Mutations in a minibinder designed against phytanoyl-CoA dioxygenase

Target, phytanoyl-CoA dioxygenase from Alphaproteobacteria (possibly a single domain of the protein): MAMASKLTPQQIETYRREGYCFPVDGISREHAAATRIDLEAYEGKLGAPLTAAGREERYKLHVRLPWACDIARHPAILDAVEDIIGPDILVWTSTFFIKEPETSSITMWHQDATYFGLRPHDHITAWVALSDASESSGCMEFVPEDGAARLYQHKANADPNSINGGGQTISERFDKGHTVRGRLKMGEFSLHHTLCIHSSPPNTSKDRRIGYGISYVPASVCHIGTTPQRAMLVRGEDRYGNFVHEPFPIGDDERDALELAKSRFSYNFGYAEQIEWHAQGRWDN

Starting binder, 87 residues: MREEIIAKARRMAILFEGDPSALSDEELEEIADLVENKDLEGIKRMADRLKERGLENLGDMIYYYFAYEITGDEEYEKKALDLAAPL

The predicted pose of the binder on its target:
């Protein structure tokens, strides 16, 4: 059990029962605004917004960008994550989820676990709002887990508007029941479990909807494949040796970019291993 | 060792073509033979044949990745990383 508690007992109970918890007080509004400025400056250096840039520019940027790593290591987020998964925490991946104003971009109904090949299903995502996330701006929508979540079958979807990698969506029938809208103010975050079914609708507002999704694992989680996987130890100790540890970015872009490239290479082979795993019919552990 | 080479090549087919069968069983066995024998020129010829049938990026990846494994030359590693970057 965690010694300090960022989350209330009710918030922890909600997470364990439903598979999500929001809103949680996270970074200050001032810090979120500064991070958005850093992100948009980075896009300026790339010559394109991340929504139009190559795939490699969308994920694991905490390995390369000190300001992104600062969010992934932020005490308010890590304290909440520790309340759920314990004190030994690594970042598995991170992604900027951006919906441009008045766009048709979506995420379809999916579970994060379909992408990662991580076992057991103990990993957790903190989704940090760098802009307000409302119904009109395309906030996430969650299906309560009811305490018996499993990994459903997914397939790659041809929907060109999907912003999640591979465009995977649940391919078998499931009962959505009622859903909840994960509204967040700038600086707040949500937590969701890797098996929590979720989606997001288009951004019909006049501003960008920007979220930073950071996926954490306890040190005891491993990958189903044989490719050595990389993750960043951000709190506690790794007694298991399941991951090659990514160094923190140091602000030397040549060095930080090389570490990111190595991490993305391993991550991509891990994704291929997960595809092979599912092709053998192995969806539910 | 041989099974690992074949698995890596099949995963490259998944990553670059979306289809593990983009490499035939015969091609997978040939790649394994070439890598086990450290036949750099043979890997290059195999990659060129793949590119001739329209599998340009897969062919390049087969060459760069396994050339790096055979030689340890970091230039091959850089090329493999660059090629995988858009994925």
């Amino acid at each position: 059990m965690a010694m300090a508690s960022k989350l209330t007992p009710q918030q922890i109970e909600t997470y364990r029962r439903e598979g999500y918890c929001f809103p949680v007080d996270g970074i200050s509004r001032e810090h979120a605004a500064a991070t958005r400025i850093d992100l948009e400056a980075y896009e300026g250096k790339l010559g394109a917004p991340l929504t139009a840039a190559g795939r490699e520019e969308r994920y694991k940027l905490h390995v390369r960008l000190p300001w992104a790593c600062d969010i992934a290591r932020h005490p308010a987020i890590l304290d909440a994550v520790e309340d759920i998964i314990g004190p030994d925490i690594l970042v598995w991946t991170s992604t900027f989820f951006i919906k441009e104003p008045e766009t048709s971009s979506i995420t379809m109904w999916h579970q994060d676990a379909t992408y990662f090949g991580l076992r057991p299903h103990d990993h957790i995502t903190a989704w940090v709002a760098l802009s307000d996330a409302s119904e009109s701006s395309g906030c996430m929508e969650f299906v309560p887990e009811d305490g018996a979540a499993r990994l459903y079958q997914h397939k790659a979807n041809a929907d060109p508007n999907s912003i999640n990698g591979g465009g995977q969506t649940i391919s078998e029938r499931f009962d959505k029941g009622h859903t909840v809208r994960g509204r967040l103010k700038m600086g707040e975050f949500s937590l969701h479990h890797t098996l929590c079914i979720h989606s997001s609708p288009p951004n019909t507002s006049k501003d960008r909807r920007i979220g930073y999704g950071i996926s954490y694992v306890p040190a005891s989680v491993c990958h189903i494949g044989t490719t050595p996987q990389r993750a960043m130890l951000v709190r506690g100790e790794d007694r298991y040796g399941n991951f090659v540890h990514e160094p923190f970015p140091i602000g030397d872009d040549e060095r930080d970019a090389l570490e990111l490239a190595k991490s993305r290479f391993s991550y991509n082979f891990g994704y291929a291993e997960q595809i092979e795993w599912h092709a053998q019919g192995r969806w539910d552990n | 060792m041989r099974e690992e080479i074949i698995a890596k090549a099949r995963r490259m087919a998944i990553l670059f073509e979306g289809d593990p069968s983009a490499l035939s069983d015969e091609e997978l066995e040939e790649i394994a033979d070439l890598v086990e024998n450290k036949d750099l020129e043979g890997i290059k010829r195999m990659a060129d044949r793949l590119k001739e049938r329209g599998l340009e990026n897969l062919g390049d990846m087969i060459y760069y990745y396994f050339a790096y494994e055979i030689t340890g030359d970091e230039e091959y590693e850089k090329k493999a990383l660059d090629l995988a970057a858009p994925l």

The site lies mainly on a helical stretch of the target that displays A261, K262, R264, F265, N268, F269, A272, E273, I275 and E276. Target residues R55 and E56, also helical, and the loop residues Y59 and T227 complete it. In the starting complex, binder helix 1 lays R11, M12, I14 and L15 along the segment from N268 to E276, and R11 forms salt bridges with E273 and E276. Binder residues M61 and Y65 in helix 4, and L81 and A84 in helix 5, gather around the target's F265.

All structures and binding effects described here come from computation, not experiment. Each round introduces mutations into the baseline, the best design up to that point, and is compared with it.

Round 1. I14V/L15I/E77D lowers predicted affinity. In the baseline, binder I14 rests against target A272, I275 and E276, and L15 against N268, F269 and A272, while E77 in helix 5 has no consistent partner on the target. The variant cannot be placed reliably, so its own contacts are unknown. Valine shortens position 14, and isoleucine moves the branch at position 15 next to the backbone. Either could spoil the fit of helix 1, but the three mutations cannot be separated. The starting design remains the baseline.

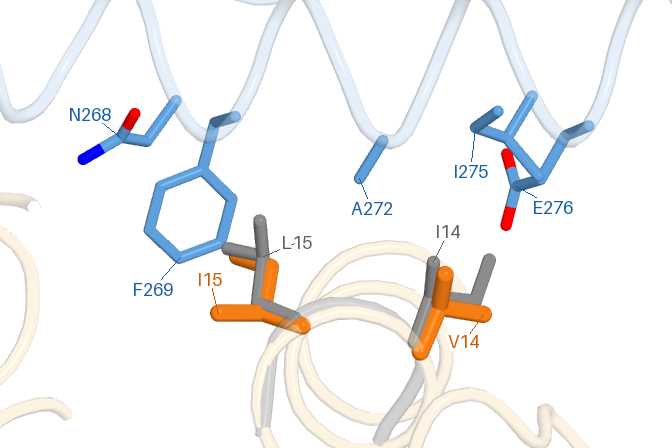
L15I and I14V, with the variant laid onto the earlier pose near target N268, F269, A272, I275 and E276; in the close-ups, old side chains are gray, new ones orange and target residues blue. In every panel, a dashed line is a polar contact in that particular model; a bond that most other predictions lack is treated as absent in the text.

Round 2. With A80S/L87V, predicted affinity is higher. Binder position 80 in helix 5 only grazes target F265, whether as alanine or serine. The terminal L87 brushes target R55, Y59 and N268, whereas V87 keeps no regular contact, and binder I14 also loses touch with I275. These contacts do not explain the gain. Both mutations enter the baseline.

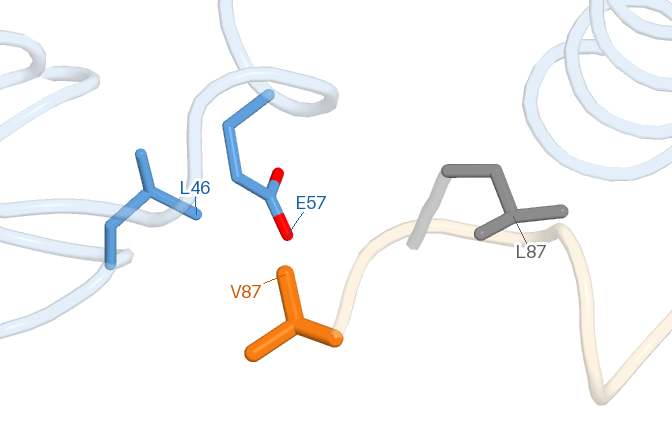
L87V beside target L46 and E57, with the old binder laid onto the new pose.

Round 3. Y65W/P86V is much less likely to bind, by the model. Binder Y65 in helix 4 lies against the ring of target F265, and P86, in the C-terminal loop, has no stable contact. No dependable complex emerges for the variant. Tryptophan is still aromatic, but its larger ring system may not fit among the side chains surrounding F265. Removing the proline could also loosen the tail. Neither mutation is kept.

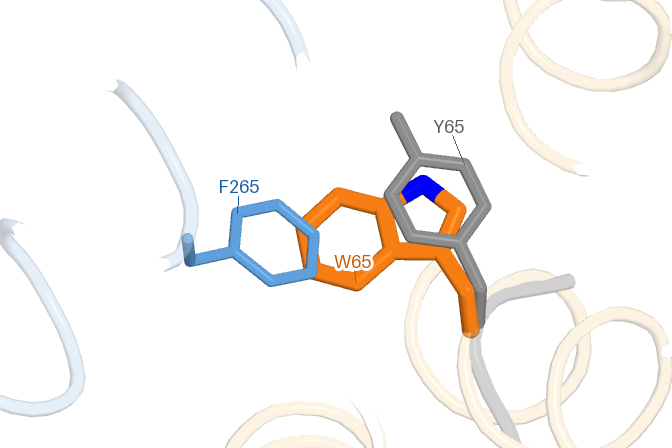
Y65W next to target F265.

Round 4. Predicted affinity falls sharply with I14V/A84I/P86M. In the current baseline, binder I14 contacts target A272 and E276, A84 only skims target E56, and P86 has no settled partner. The model finds no convincing placement for the variant. Valine may leave a gap under helix 1, isoleucine adds considerable bulk to helix 5, and methionine frees a backbone that proline restrained. Any of these could contribute, and the baseline is unchanged.

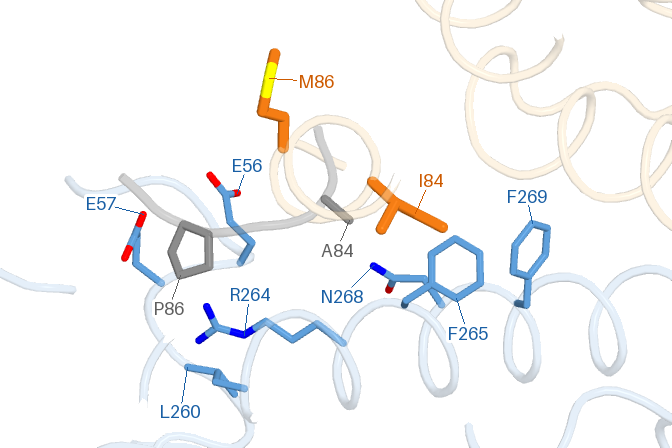
A84I and P86M, with target E56, E57, R264, F265, N268 and F269 among the residues drawn.

Round 5. R11K/Y65N/L81A also gives much lower predicted affinity. Binder R11 lies across target F269 and A272 and pairs with the carboxylates of E273 and E276. Y65 meets F265, and L81 meets both K262 and F265. The variant's position on the target is uncertain. Lysine retains the charge of arginine but lacks its flat, hydrogen-bonding guanidinium group, while asparagine and alanine remove much of the nonpolar surface facing F265. Uncovering that ring is a plausible cause, though not an isolated one. The set is discarded.

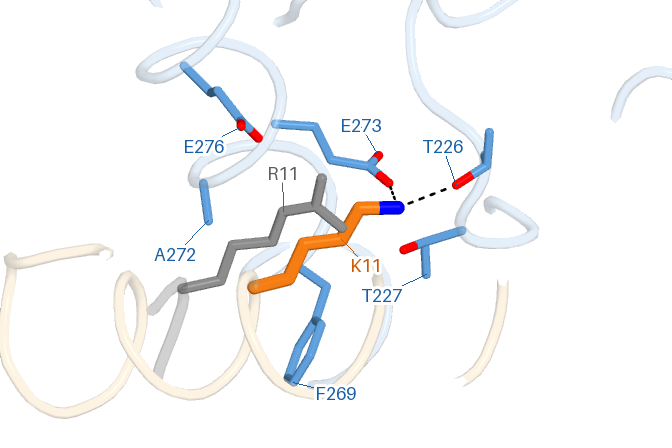
R11K among target T226, T227, F269, A272, E273 and E276.

Round 6. By the model, L15V/A85D/P86I is far less likely to bind. Of the three original binder residues, only L15 holds a consistent place on the target, against N268, F269 and A272. No reliable binding geometry is obtained after the change. Valine has less reach than leucine and is less favorable in a helix, which may weaken this nonpolar contact. The new charge at the end of helix 5 and the loss of proline could add to the effect. The baseline stays as it is.

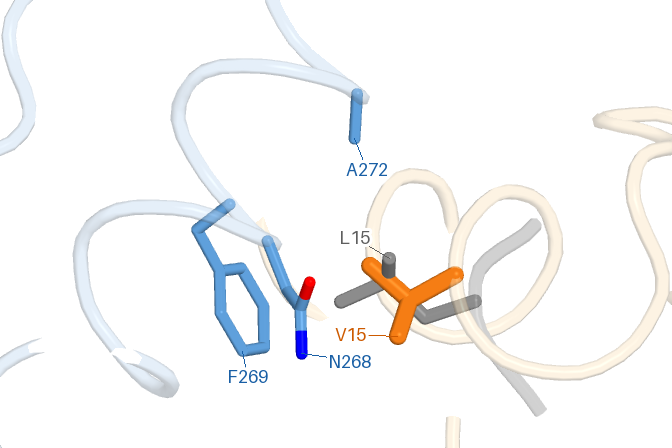
L15V facing target N268, F269 and A272.

Round 7. K8E/I14V/L81A reduces predicted affinity greatly. Binder K8 in helix 1 leans on target F269, I14 on A272 and E276, and L81 on K262 and F265. The variant does not settle into a trustworthy complex. Glutamate brings a negative charge toward a region that already carries target E273 and E276, and the other two mutations trim nonpolar side chains on separate helices. Both repulsion and lost packing are possible explanations. None of the three is carried forward.

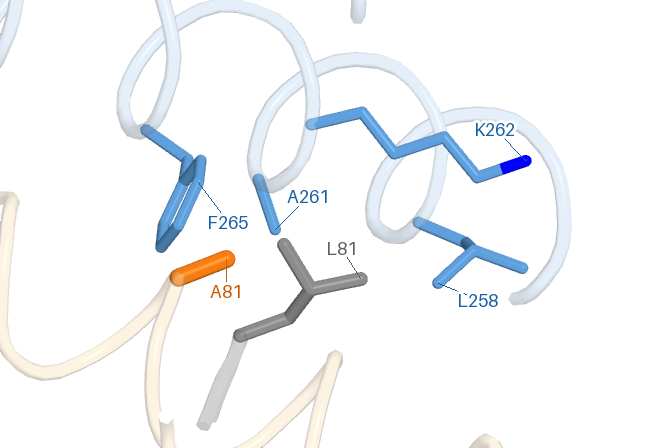
L81A with target L258, A261, K262 and F265.

Round 8. L81I/A84V/V87L raises predicted affinity greatly. Binder I81 keeps the contact with target F265 and exchanges K262 for A261. Where A84 only skimmed target E56, V84 sits against F265, N268 and F269 and makes a backbone hydrogen bond to N268. The restored L87 again brushes target R55, Y59 and N268. Elsewhere in the binder, I14 regains I275, M61 reaches F269 and A85 meets A261. Compact branched side chains appear to seat helix 5 more closely around the two phenylalanines. V84 shows the largest change in contacts, but the gain belongs to the three mutations together, and all join the baseline.

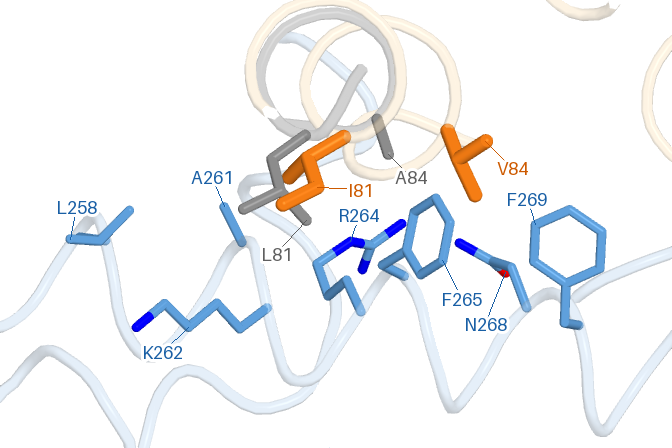
L81I and A84V, with target A261, K262, F265, N268 and F269 among the residues drawn.

Round 9. R11H makes the design more likely to bind, by the model. Binder H11 preserves the arginine's contacts with target F269, A272, E273 and E276, but a hydrogen bond to E276 replaces the salt bridges to the two glutamates. Its neighbors adjust: binder R10 now forms a salt bridge with E276, and K8 a hydrogen bond with target T227. The compact imidazole may suit the space beside F269 while letting R10 take over the charge pairing. This single mutation shows that the model does not need salt bridges from position 11, and H11 is kept.

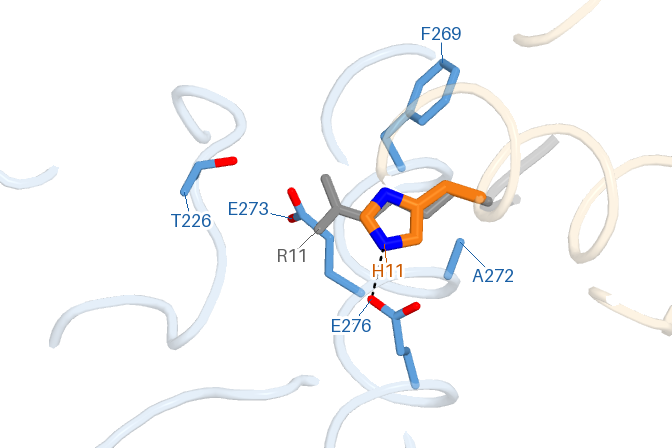
R11H among target T226, F269, A272, E273 and E276.

Round 10. For R10E/I14L, predicted affinity is much lower. Binder R10 pairs with target E276, whereas E10 has no lasting contact. L14 touches A272 and I275 just as I14 does. At the other end of the binder, L87 loses a backbone hydrogen bond to target Y59 that is present in the current baseline. Replacing an attraction to E276 with a like charge is the most evident explanation, although leucine could also fit less well against the same partners. The pair is not adopted.

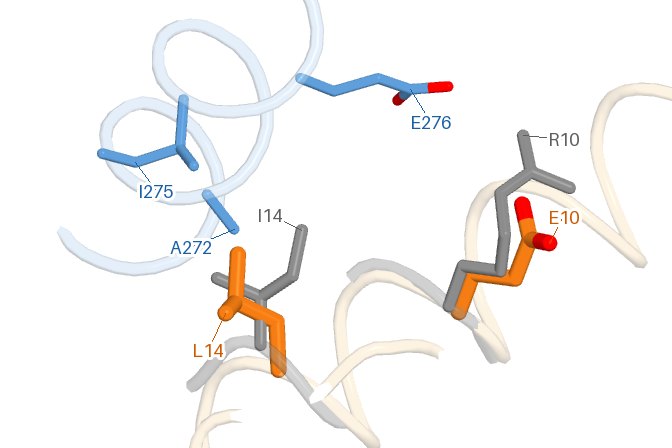
I14L and R10E near target A272, I275 and E276.

Round 11. L15Q alone leaves the design much less likely to bind, by the model. Binder L15 covers target F269 and A272 and adjoins N268, and with glutamine there the complex can no longer be modelled with confidence. Glutamine is of comparable size but ends in a polar amide, which would be costly to bury against a phenyl ring and a methyl group. With no other mutation involved, the result points directly to the importance of this leucine. L15 stays.

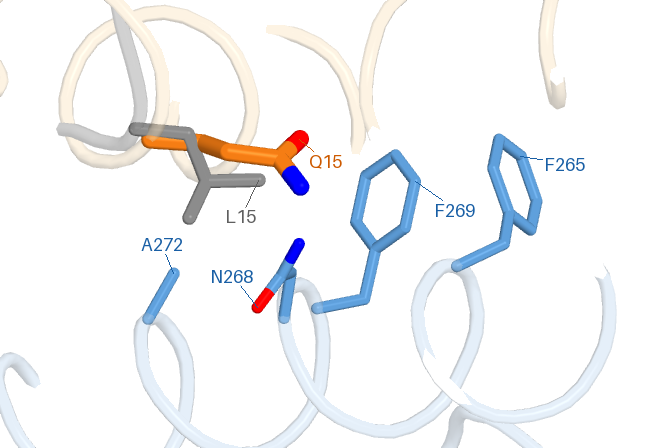
L15Q beside target F265, N268, F269 and A272.

Round 12. K8R/M12L brings a large drop in predicted affinity. In the baseline, binder K8 hydrogen-bonds to target T227, and both K8 and M12 lie against F269. In the variant the binder shifts on the target: R8 forms a salt bridge with E276, L12 moves to I275, and binder M61 loses both F265 and F269. The new salt bridge apparently cannot make up for leaving the aromatic patch. Which mutation drives the shift is unresolved, and neither is retained.

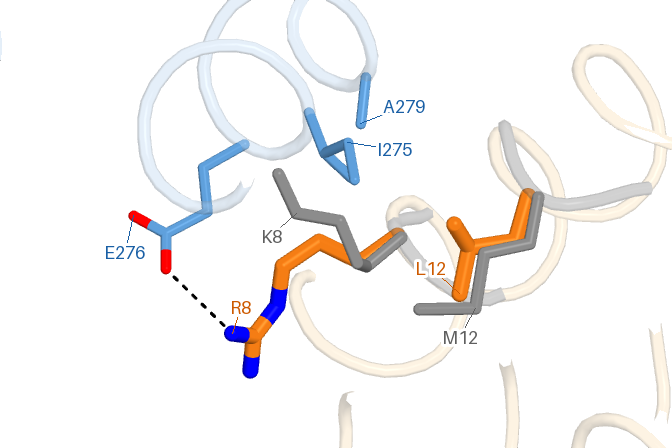
K8R and M12L near target I275, E276 and A279, with the old binder laid onto the new pose.

Round 13. Predicted affinity is far lower with S80L/I81W. Binder S80 sits at the very edge of target F265, and I81 fits against A261 and F265. The variant yields no credible placement. Both mutations enlarge neighboring side chains on helix 5, and tryptophan in particular may be too bulky to let that helix approach the target. The baseline keeps S80 and I81.

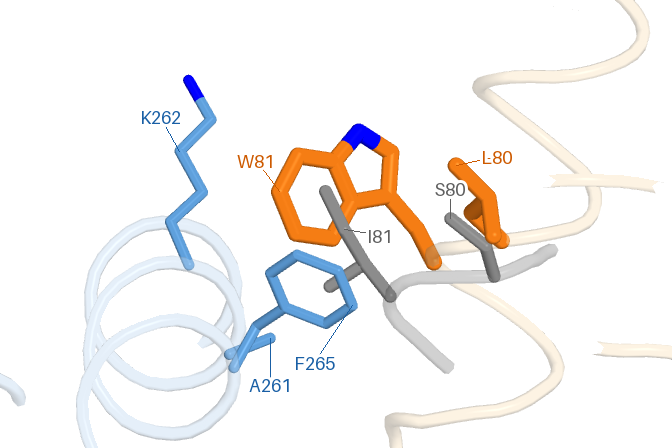
I81W and S80L with target A261, K262 and F265.

Round 14. The model rates R10S/L15A/L87T as much less likely to bind. Binder R10 supplies the salt bridge to target E276, L15 the packing against N268, F269 and A272, and L87 the backbone hydrogen bond to target Y59. The variant's binding geometry is unresolved. Serine cannot replace the charge, and alanine removes most of the leucine side chain. Threonine could in principle keep a backbone bond, so the helix 1 mutations are the likelier causes. All three are dropped.

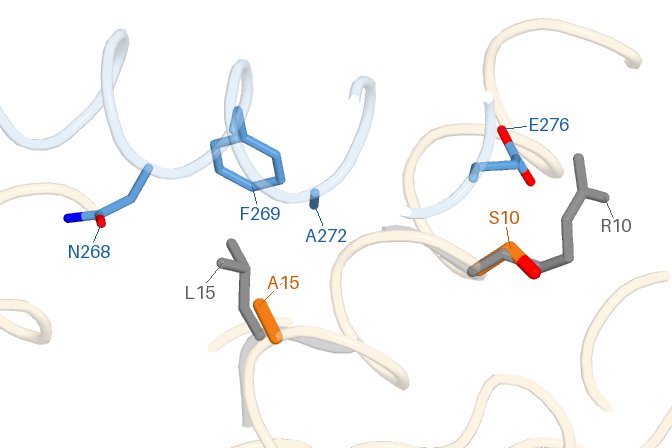
L15A and R10S near target N268, F269, A272 and E276, with the variant laid onto the earlier pose.

Round 15. With R10N, predicted affinity is lower. Binder N10 still reaches target E276, but through a neutral hydrogen bond in place of the salt bridge. This single mutation suggests that the positive charge adds something a polar contact alone does not, in agreement with the losses in the variants carrying glutamate or serine here. R10 is retained.

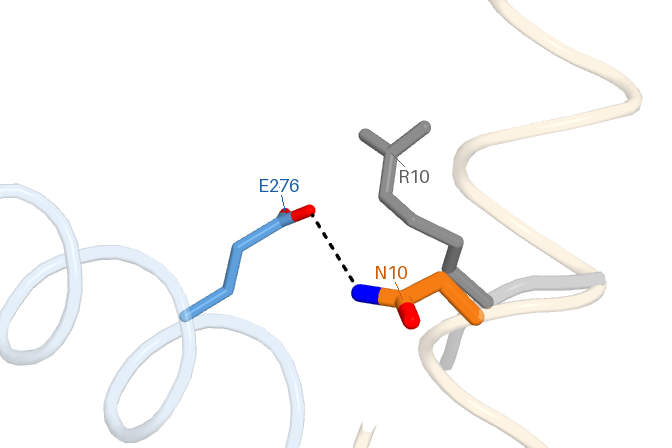
R10N next to target E276.

Round 16. I14L/L15V/I81R lowers predicted affinity by a wide margin. In the baseline, binder I14 contacts target A272 and I275, L15 contacts N268, F269 and A272, and I81 contacts A261 and F265. The variant cannot be positioned with any certainty. It reshapes two nonpolar side chains on helix 1 and puts a long cation on a nonpolar patch, close to the target's own K262. Each could be unfavorable, and the baseline stands.

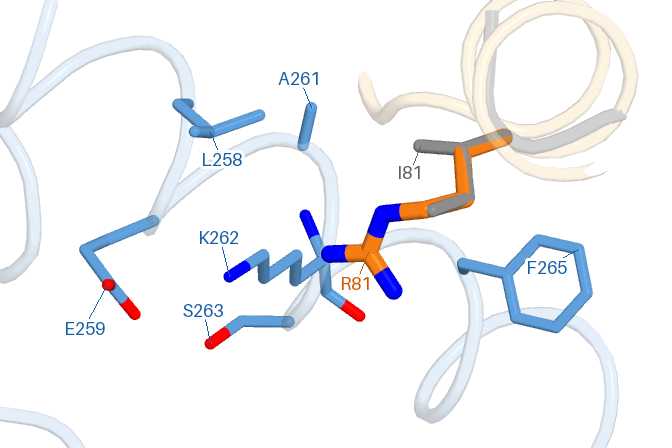
I81R near target A261, K262 and F265, with the variant laid onto the earlier pose.

The best design overall is the one from round 9. It differs from the start by R11H/A80S/L81I/A84V, position 87 having returned to leucine. Its predicted affinity is much higher than that of the starting binder, and its interface is modelled with confidence.

Final binder: MREEIIAKARHMAILFEGDPSALSDEELEEIADLVENKDLEGIKRMADRLKERGLENLGDMIYYYFAYEITGDEEYEKKSIDLVAPL

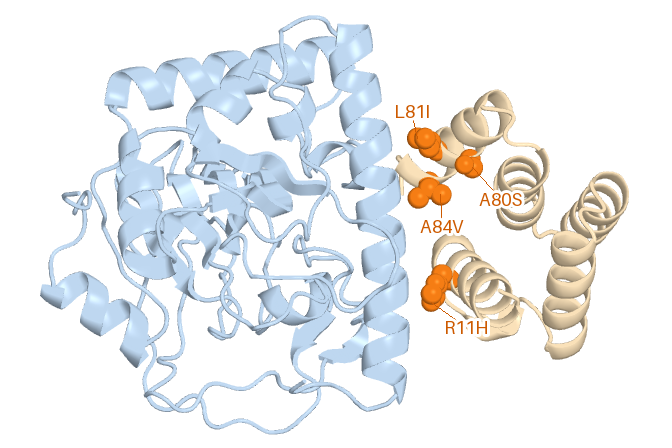
The whole final complex, with the target in pale blue, the binder in pale orange and the side chains that differ from the start as orange spheres.

For this target, the predictions favor close nonpolar packing around F265 and F269, extending to A261, A272 and I275. On binder helix 1, they favor leucine at 15, where every variant carrying a replacement fares worse, with M12 against F269 and isoleucine at 14. On helix 4, M61 and Y65 cover the aromatic patch. On helix 5, the favored combination is medium-sized branched residues, isoleucine at 81 and valine at 84, with a small residue at 80 and the tail ending in P86 and L87. At the polar edge, the predictions favor arginine at 10 to pair with target E276, histidine at 11 to pack and hydrogen-bond, and lysine at 8 to reach target T227.

The predictions argue against a polar residue at 15, loss of the positive charge at 10, and changes that draw the binder off the two phenylalanines, even in exchange for a new salt bridge. They also disfavor variants with a shortened side chain at 14 or 15, tryptophan or asparagine at 65, or alanine, tryptophan or arginine at 81. The evidence is most direct for positions 10, 11 and 15, which are mutated singly; the other preferences are inferred from combinations.